Editing a nanobody against a DUF3010 family protein

The target was a DUF3010 family protein from Bacteroidota, possibly a single domain of it: MKVIAIDINGSRVIFYAVERLADGSFANITGGFKSITVKDDYDNEEIREFQSTVHSFFDNLNPDRIGVIKRMTKGMFAASPVSFKLEGLIQCYKNRDIEFISPVTLTAHFKKNAFTLAPQFNYQTDAARLAQYLFS

The starting nanobody, numbered sequentially like the target: EVQLVESGGGLVQPGGSLRLSCAASGGTVDLNAVGWFRQAPGKEREFVAAIRWLEDRTAYADSVKGRFTISADNSKNTAYLQMNSLKPEDTAVYYCAKLLGSVPEDWGQGTLVTVSS

Computed backbone of the complex, before any changes:
């Protein structure tokens, strides 16, 4: 079973992909595609390239689940407008539905379950937590 | 096993300034989104300030706006709260927390700030 977890911060999209092996252990299958940053979301070519690159990453891994950490659209904790543009481009992936998981759900899950994955970089921690959640 | 550690609290006179720090100890944690909260004796913990530095967003409680400034140094995985023009009503234990969306996680132990003559 393979999952891709996605954490979007402004114009930066962070990926963490995990495979649960037959022995129950977890393998990090993210490879070199750890994050992508869109520099100018008003550049049509950059936007097309972002969508194509991300959708190709999904196709290459052929995951069973793809999840995104859900973000606030309004209020003092709202995510930036560019982040929702990038989310929409991710959501357009045609070969598998994207699941949106709330922070409340993740926080509640990890109050009851230990986080056991070991992301290589601090910025991957939230995506890795979502990846582990997607196996539950 | 991740611990957030607040420091920089102390006793200060009204009108004075303090700078609080929040650093991660142990494990892996992304401090891109950090909140400061405070709890005065006999009161509930209340929101003070938050930062999402990758999104260039900050938020402040009305009671501290214009006096407090939240910032972060991603290279040190540390967040700061600069508190100026302190008042007796700012007396509280100050806590930092990692934010997942608006949900605070990974609380620290707190640092006491006392504002009095």
């Amino acid at each position: 079973m393979k999952v891709i977890a996605i954490d979007i911060n402004g114009s930066r999209v962070i990926f963490y992909a995990v495979e649960r092996l037959a022995d129950g252990s977890f393998a990090n299958i993210t490879g070199g595609f750890k994050s992508i940053t869109v520099k100018d979301d008003y550049d049509n070519e950059e936007i097309r390239e972002f969508q194509s690159t991300v959708h190709s990453f999904f196709d290459n891994l052929n995951p069973d689940r793809i999840g995104v950490i859900k973000r606030m659209t309004k209020g003092m904790f709202a995510a930036s407008p560019v982040s929702f543009k990038l989310e929409g481009l991710i959501q357009c992936y045609k070969n598998r539905d994207i699941e949106f998981i709330s922070p409340v759900t993740l926080t509640a899950h990890f109050k009851k379950n230990a986080f056991t994955l070991a992301p290589q970089f601090n910025y991957q921690t939230d995506a890795a937590r979502l990846a582990q959640y997607l196996f539950s | 096993e991740v611990q957030l550690v607040e420091s920089g609290g102390g006793l200060v006179q009204p009108g004075g300034s303090l700078r609080l720090s929040c650093a991660a100890s142990g494990g892996t944690v992304d401090l891109n989104a950090v909140g400061w909260f405070r709890q005065a004796p006999g009161k509930e913990r209340e929101f003070v300030a938050a930062i999402r530095w990758l999104e260039d967003r900050t938020a402040y409680a009305d009671s501290v706006k214009g006096r407090f400034t939240i910032s972060a140094d991603n290279s040190k995985n540390t967040a700061y709260l600069q508190m100026n023009s302190l008042k007796p009503e700012d007396t509280a234990v100050y806590y930092c927390a990692k934010l997942l969306g608006s949900v605070p996680e990974d609380w620290g132990q707190g640092t006491l700030v006392t504002v009095s003559s």

All structures and outcomes here were computed, and none was measured in an assay.

The first round made Ala50→Val in the binder's CDR2 and Ser102→Ala in CDR3. Ala50 only grazed the target's Phe77, while Ser102 rested against it. The binder bearing both edits was predicted to engage the target more tightly than the starting design. Both new side chains lay against Phe77, and nonpolar carbon probably suited that aromatic ring, though the edits' contributions could not be separated. This design became the template, the basis for subsequent edits.

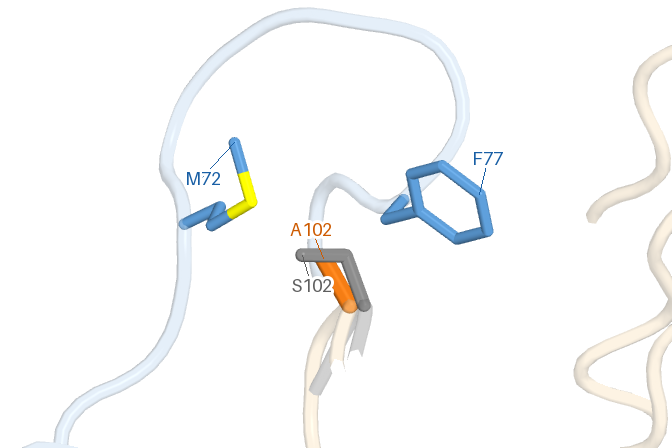
Ser102→Ala beside the target's Met72 and Phe77, with the old side chain gray, the new one orange and target residues blue. Throughout, dashed lines are the polar contacts of just the one model drawn; the discussion ignores those that don't recur across predictions.

Round two paired Asn32→Glu in CDR1 with Gly101→Leu in CDR3. Asn32 hydrogen-bonded to the target's Asn9, and Gly101 sat at the fringe of its Phe77 and Pro103. The prediction was for a much worse binder than the template. The variant could not be placed reliably, leaving no contacts to interpret. An added charge or extra bulk in the loop could have been responsible.

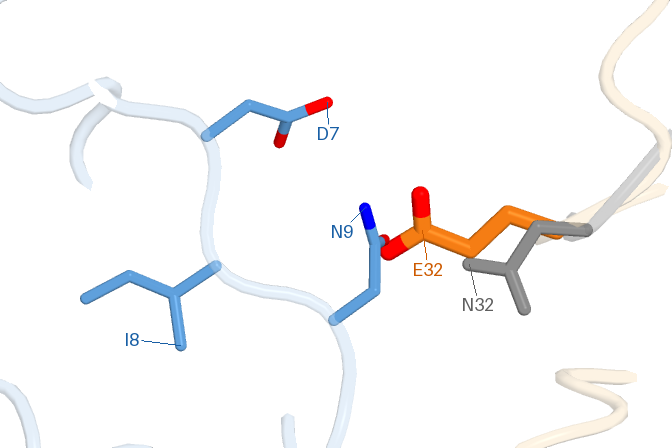
Asn32→Glu, overlaid on the template's pose, near the target's Asp7, Ile8 and Asn9.

Round three tried Gly101→Arg and Ala102→Lys, replacing the small CDR3 residues beside the target's Phe77 and Pro103. The predicted affinity came out far behind the template's. No dependable binding geometry emerged, but long, positively charged side chains were plausibly a poor match for this nonpolar patch.

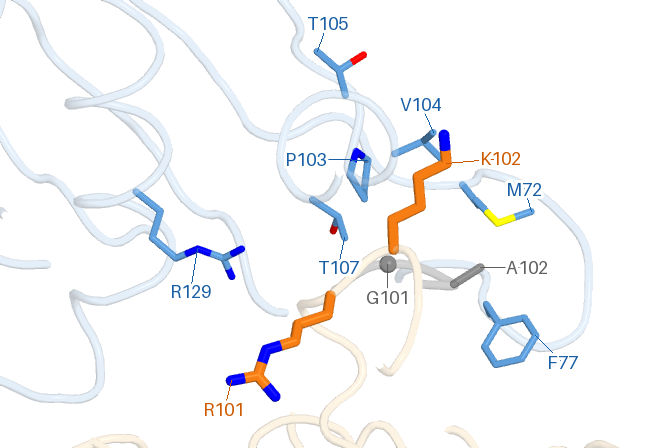
Gly101→Arg and Ala102→Lys, overlaid on the template's pose, near the target's Met72, Phe77 and Pro103.

Round four made Lys98→Arg and Leu100→Pro in CDR3. Lys98 formed a salt bridge with the target's Asp126, close to the like-charged Arg129, while Leu100 nestled among the target's Ile69, Pro103, Leu106 and Asp126. The predicted effect was a large reduction in binding, and the binder's position became uncertain. Arginine retained the charge, whereas proline shortened the hydrophobic side chain and constrained the backbone, making it the likelier, though unproven, cause.

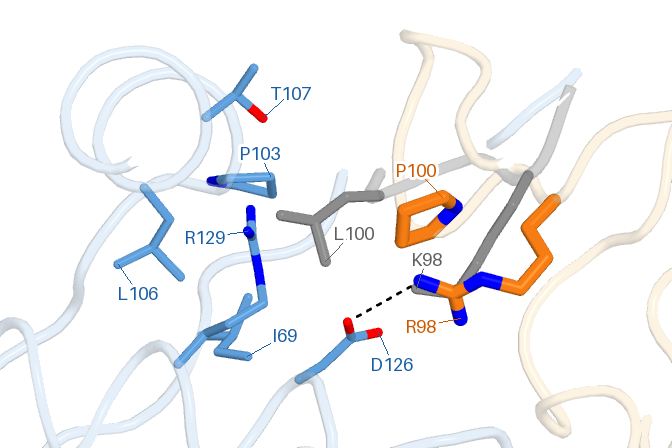
Leu100→Pro and Lys98→Arg with the target's Ile69, Pro103, Leu106, Asp126 and Arg129.

Round five combined Asp30→Asn in CDR1 with Ala102→Leu. Asp30 leaned on the target's Tyr123, and Ala102 on its Phe77. With these edits, the binder was predicted to bind less tightly. Asn30 only brushed Asn122 and Tyr123. Leu102 still met Phe77, but the binder's Leu99 lost that ring and its Val103 lost the target's Val104. The larger residue may have displaced its CDR3 neighbors, which a new hydrogen bond from the binder's Arg52 to the target's Ala78 backbone apparently did not offset.

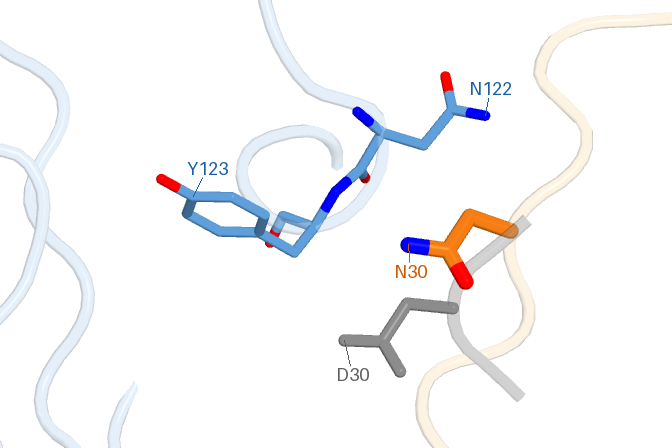
Asp30→Asn beside the target's Asn122 and Tyr123.

Round six introduced Leu99→Arg and Leu100→Tyr. These CDR3 leucines touched the target's Phe77 and its Ile69–Pro103–Leu106 patch, respectively. Modelled association was strongly disfavored relative to the template, with no trustworthy placement of the binder. Exchanging the leucines for a charge and a bulky ring probably spoiled the loop's hydrophobic fit.

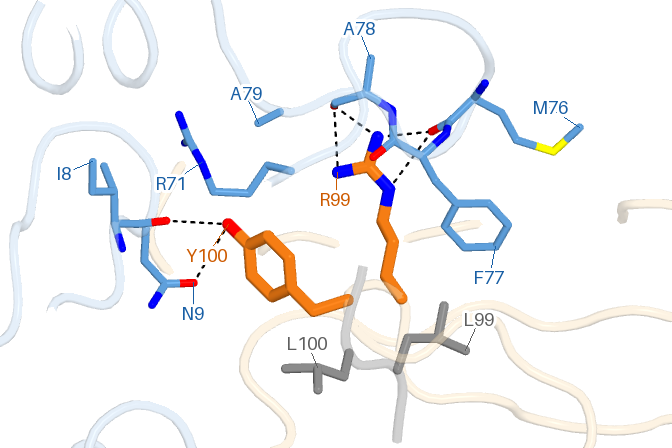
Leu100→Tyr and Leu99→Arg with target residues including Asn9, Arg71 and Phe77.

Round seven made Lys98→His and Leu100→Gln, altering the salt bridge to the target's Asp126 and the neighboring hydrophobic contact. This binder was predicted to engage the target far less tightly, and its orientation was unresolved. Histidine is shorter than lysine and mostly uncharged at neutral pH, and glutamine is polar, so both interactions may have suffered.

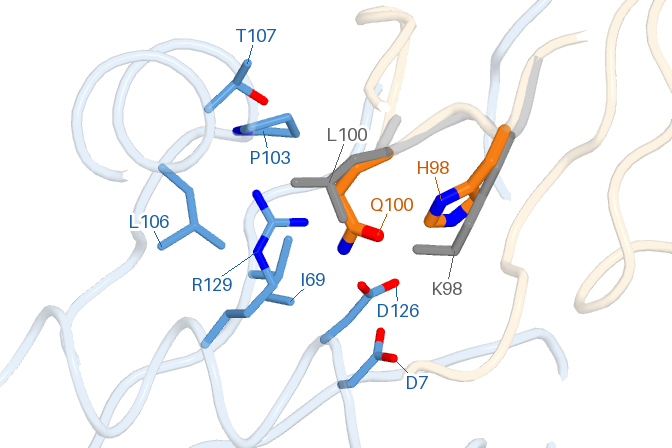
Leu100→Gln and Lys98→His, overlaid on the template's pose, near the target's Ile69, Pro103, Leu106 and Asp126.

Round eight paired Arg52→Lys in CDR2 with Gly101→Tyr. Arg52 made only glancing contact with the target's Phe77 and Ala78, as Gly101 did with Phe77 and Pro103. The model pointed to a much worse binder, despite new contacts. Lys52 hydrogen-bonded to the backbone of Phe77 and Ala78. Tyr101 hydrogen-bonded to the target's Asp7 and Ile8 backbone and lay against its Ile69, Arg71 and Pro103. However, the binder's Lys98 lost its salt bridge to Asp126, suggesting that accommodating the ring had a cost.

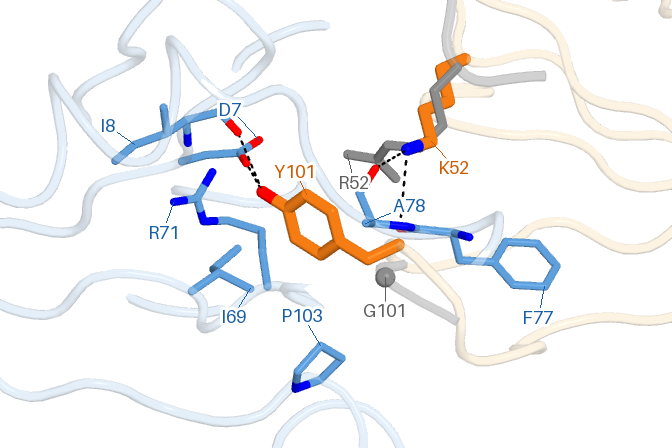
Gly101→Tyr and Arg52→Lys with the target's Asp7, Ile8, Ile69, Arg71, Phe77, Ala78 and Pro103.

Round nine tried Asp30→Ser and Leu100→Thr. Asp30 touched the target's Tyr123, and Leu100 its Ile69, Pro103, Leu106 and Asp126. The predicted affinity came out behind the template's. Ser30 contacted the target's Thr125 instead, and Thr100 kept only Pro103, probably being too short to fill the leucine's space. The binder's Glu55 also lost a hydrogen bond to the target's Gly10 backbone.

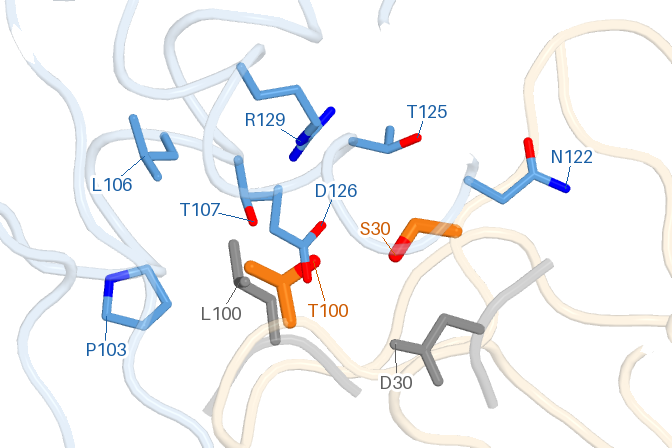
Leu100→Thr and Asp30→Ser with target residues including Pro103, Leu106, Thr125 and Asp126.

Round ten combined Thr28→Gln in CDR1 with Gly101→Tyr. Thr28 hydrogen-bonded to the target's Asn122, while Gly101 skirted its Phe77 and Pro103. The edits were predicted to reduce binding. Gln28 held Asn122 through its own backbone, and Tyr101 made the same contacts as in round eight. The Lys98 salt bridge disappeared again, now with a different accompanying edit, which implicated the tyrosine in that loss.

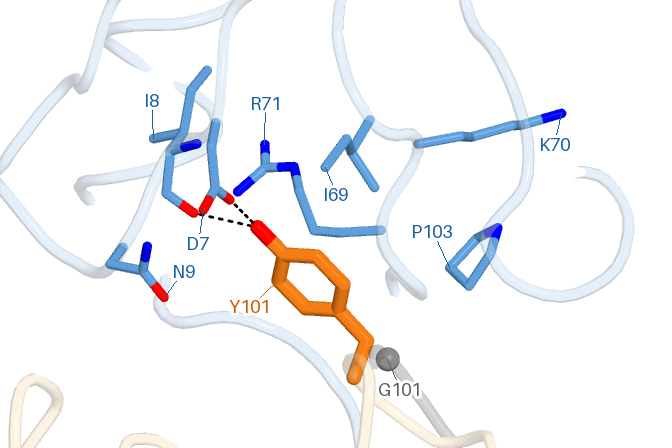
Gly101→Tyr with target residues including Asp7, Ile8, Ile69, Arg71 and Pro103.

Round eleven made Arg52→Met and Leu100→Tyr. Arg52 lay at the edge of the target's Phe77 and Ala78, and Leu100 occupied the hydrophobic patch. With these edits, the binder was expected to bind much less tightly. Met52 settled against Phe77, but Tyr100 touched the target's Asp126 and Arg129, leaving Ile69, Pro103 and Leu106 behind. The binder's Val103 also lost the target's Pro103. The ring apparently could not fit where leucine had.

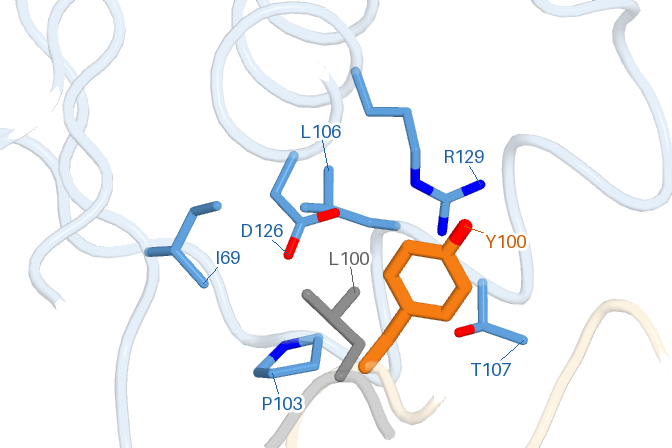
Leu100→Tyr with the target's Ile69, Pro103, Leu106, Asp126 and Arg129.

Round twelve introduced Val50→Tyr in CDR2 and Glu105→Trp in CDR3. Val50 touched the target's Phe77, while Glu105 hydrogen-bonded to its Thr107 and formed a salt bridge with its Arg129. Predicted association was favored over the template. Tyr50 stayed against Phe77, and Trp105 spread across the target's Leu106, Thr107, Phe110 and Arg129. The binder's Asp106 took over the salt bridge. The design thus seemed to gain hydrophobic coverage while keeping Arg129 paired, although either aromatic could have supplied the improvement. It became the template.

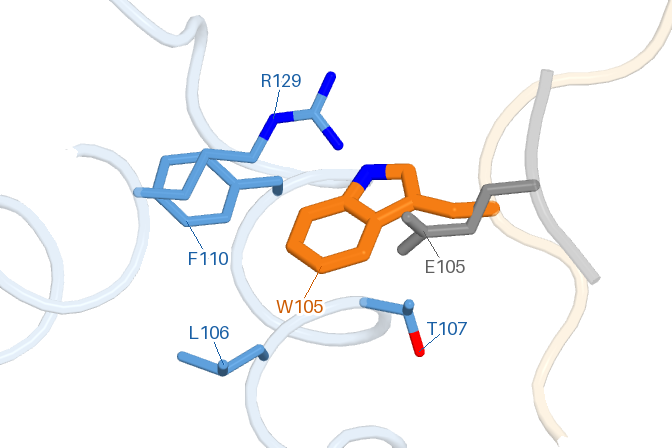
Glu105→Trp with the target's Leu106, Thr107, Phe110 and Arg129.

Round thirteen tried Ala102→Arg and Trp105→Asp, replacing the alanine against the target's Phe77 and the indole across its Leu106, Thr107, Phe110 and Arg129. This binder was predicted to engage the target far less tightly than the new template. Arg102 touched the target's Met72 and Phe77, placing a charged residue beside nonpolar ones. Asp105 bonded to Thr107 and Arg129 much as glutamate had, but the binder's Asp106 lost its salt bridge. The aspartate probably just substituted one ion pair for another while uncovering Leu106 and Phe110.

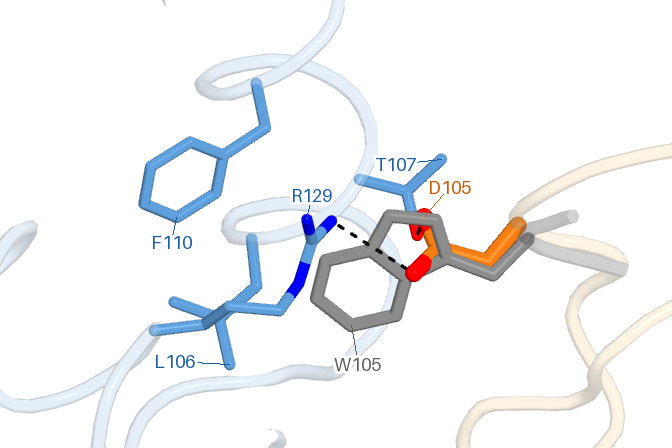
Trp105→Asp with the target's Leu106, Thr107, Phe110 and Arg129.

Round fourteen paired Ala33→Ser in CDR1 with Arg57→Lys in CDR2. Ala33 had no consistent target contact, and Arg57 hydrogen-bonded to the target's Ala78 backbone. The prediction was for a better binder. Ser33 also stayed clear of the target, while Lys57 bonded to the backbone of both Met76 and Ala78. Nearby, the binder's Tyr50 gained contact with Met76 and a hydrogen bond to its backbone, and Arg52 bonded to the Ala78 backbone. Lysine's smaller head may have let CDR2 settle against this target loop, though an indirect effect of Ser33 remained possible. Both edits entered the template.

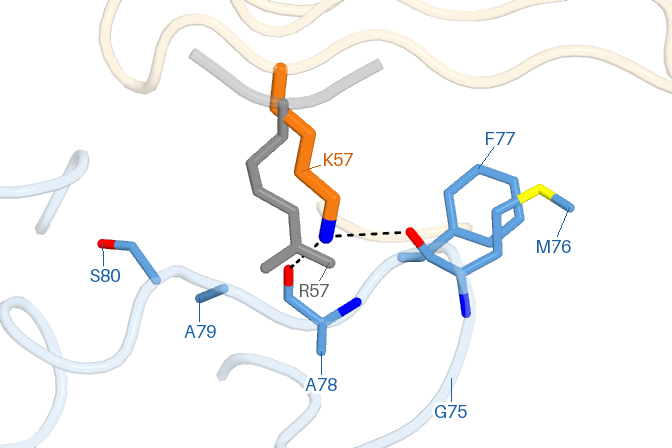
Arg57→Lys beside the target's loop from Gly75 to Ser80.

Round fifteen made Tyr50→Ala and Arg52→Glu. Tyr50 covered the target's Met76 and Phe77 and bonded to the Met76 backbone, while Arg52 bonded to the backbone of Phe77 and Ala78. The predicted affinity fell far behind the template's. Both replacements touched Phe77 but lost the hydrogen bonds, presumably because neither side chain could donate to a backbone carbonyl. The binder's Asn32 and Glu55 also lost bonds to the target's Asn9 and Ser80, respectively.

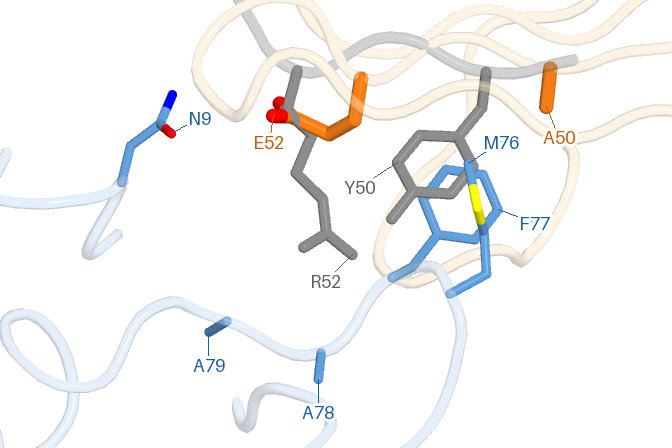
Arg52→Glu and Tyr50→Ala with the target's Asn9, Met76, Phe77, Ala78 and Ala79.

Round sixteen combined Asp30→Ser with Ala102→Arg. Asp30 touched the target's Asn122 and Tyr123 but lay near its like-charged Asp7 and Asp126, and Ala102 still met Phe77. The predicted effect was a large loss of binding, with no reliable model of the complex. Any relief of charge repulsion did not rescue the pair. Excess bulk at 102 fitted the earlier lysine, leucine and arginine results, though the serine could also have contributed.

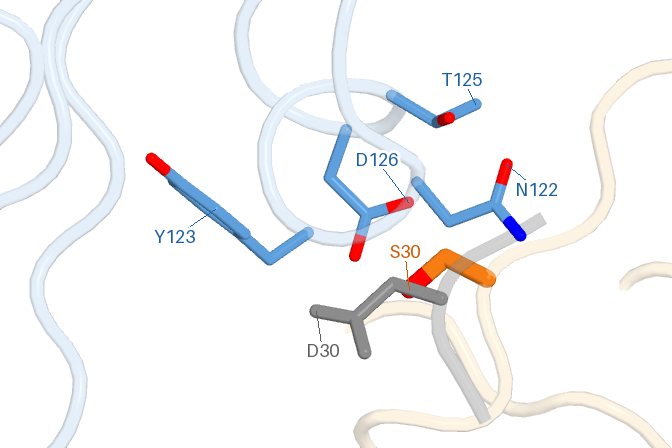
Asp30→Ser near the target's Asn122, Tyr123, Thr125 and Asp126.

Round seventeen tried Arg52→Glu and Trp105→Asp. Arg52 bonded to the target's Phe77 and Ala78 backbone, and Trp105 covered its Leu106, Thr107, Phe110 and Arg129. With these edits, the binder was predicted to bind far less tightly. Glu52 merely skimmed the target's Asn9, and the binder's Tyr50 let go of Met76. Asp105 again bonded to Thr107 and Arg129 without reaching Leu106 or Phe110. Both the CDR2 grip and the hydrophobic cover were probably weakened.

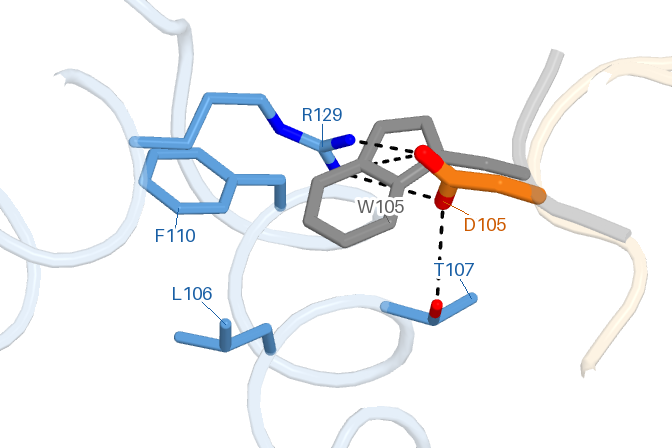
Trp105→Asp beside the target's Leu106, Thr107, Phe110 and Arg129.

The best design was the template from round fourteen, carrying Ala33→Ser, Ala50→Tyr, Arg57→Lys, Ser102→Ala and Glu105→Trp. It was predicted to bind far better than the starting nanobody, with moderate confidence in the modelled interface.

Its sequence was: EVQLVESGGGLVQPGGSLRLSCAASGGTVDLNSVGWFRQAPGKEREFVAYIRWLEDKTAYADSVKGRFTISADNSKNTAYLQMNSLKPEDTAVYYCAKLLGAVPWDWGQGTLVTVSS

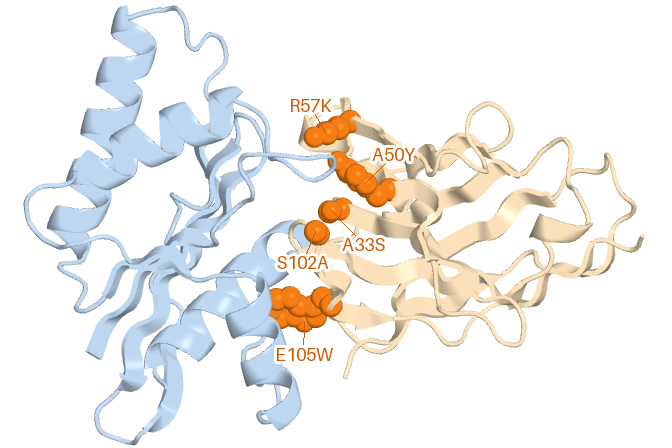
The final complex, with the target pale blue, the binder pale orange and side chains that differ from the start as orange spheres.

Because edits always came in pairs, the preferences at individual positions remained inferences. Around the target's Met76, Phe77 and Ala78, the predictions favored nonpolar contact combined with hydrogen-bond donors for the backbone. The binder supplied these through Tyr50, Arg52 and Lys57, alongside the untested Phe47 and Ala59. Its Asn32, Leu54 and Glu55 held the neighboring Asn9, Gly10 and Ser80.

In CDR3, the predictions favored leucine at 100 against the target's Ile69 and Pro103, glycine at 101, a small nonpolar residue at 102 against Phe77, and tryptophan at 105 over Leu106 and Phe110. The binder's Lys98 and Asp106 complemented the target's Asp126 and Arg129. The predictions argued against bulk or charge at 101 and 102, acids replacing Arg52 or Trp105, and every tested replacement of Leu100 or Asp30. They also disfavored variants that gained new contacts while losing the Lys98 salt bridge.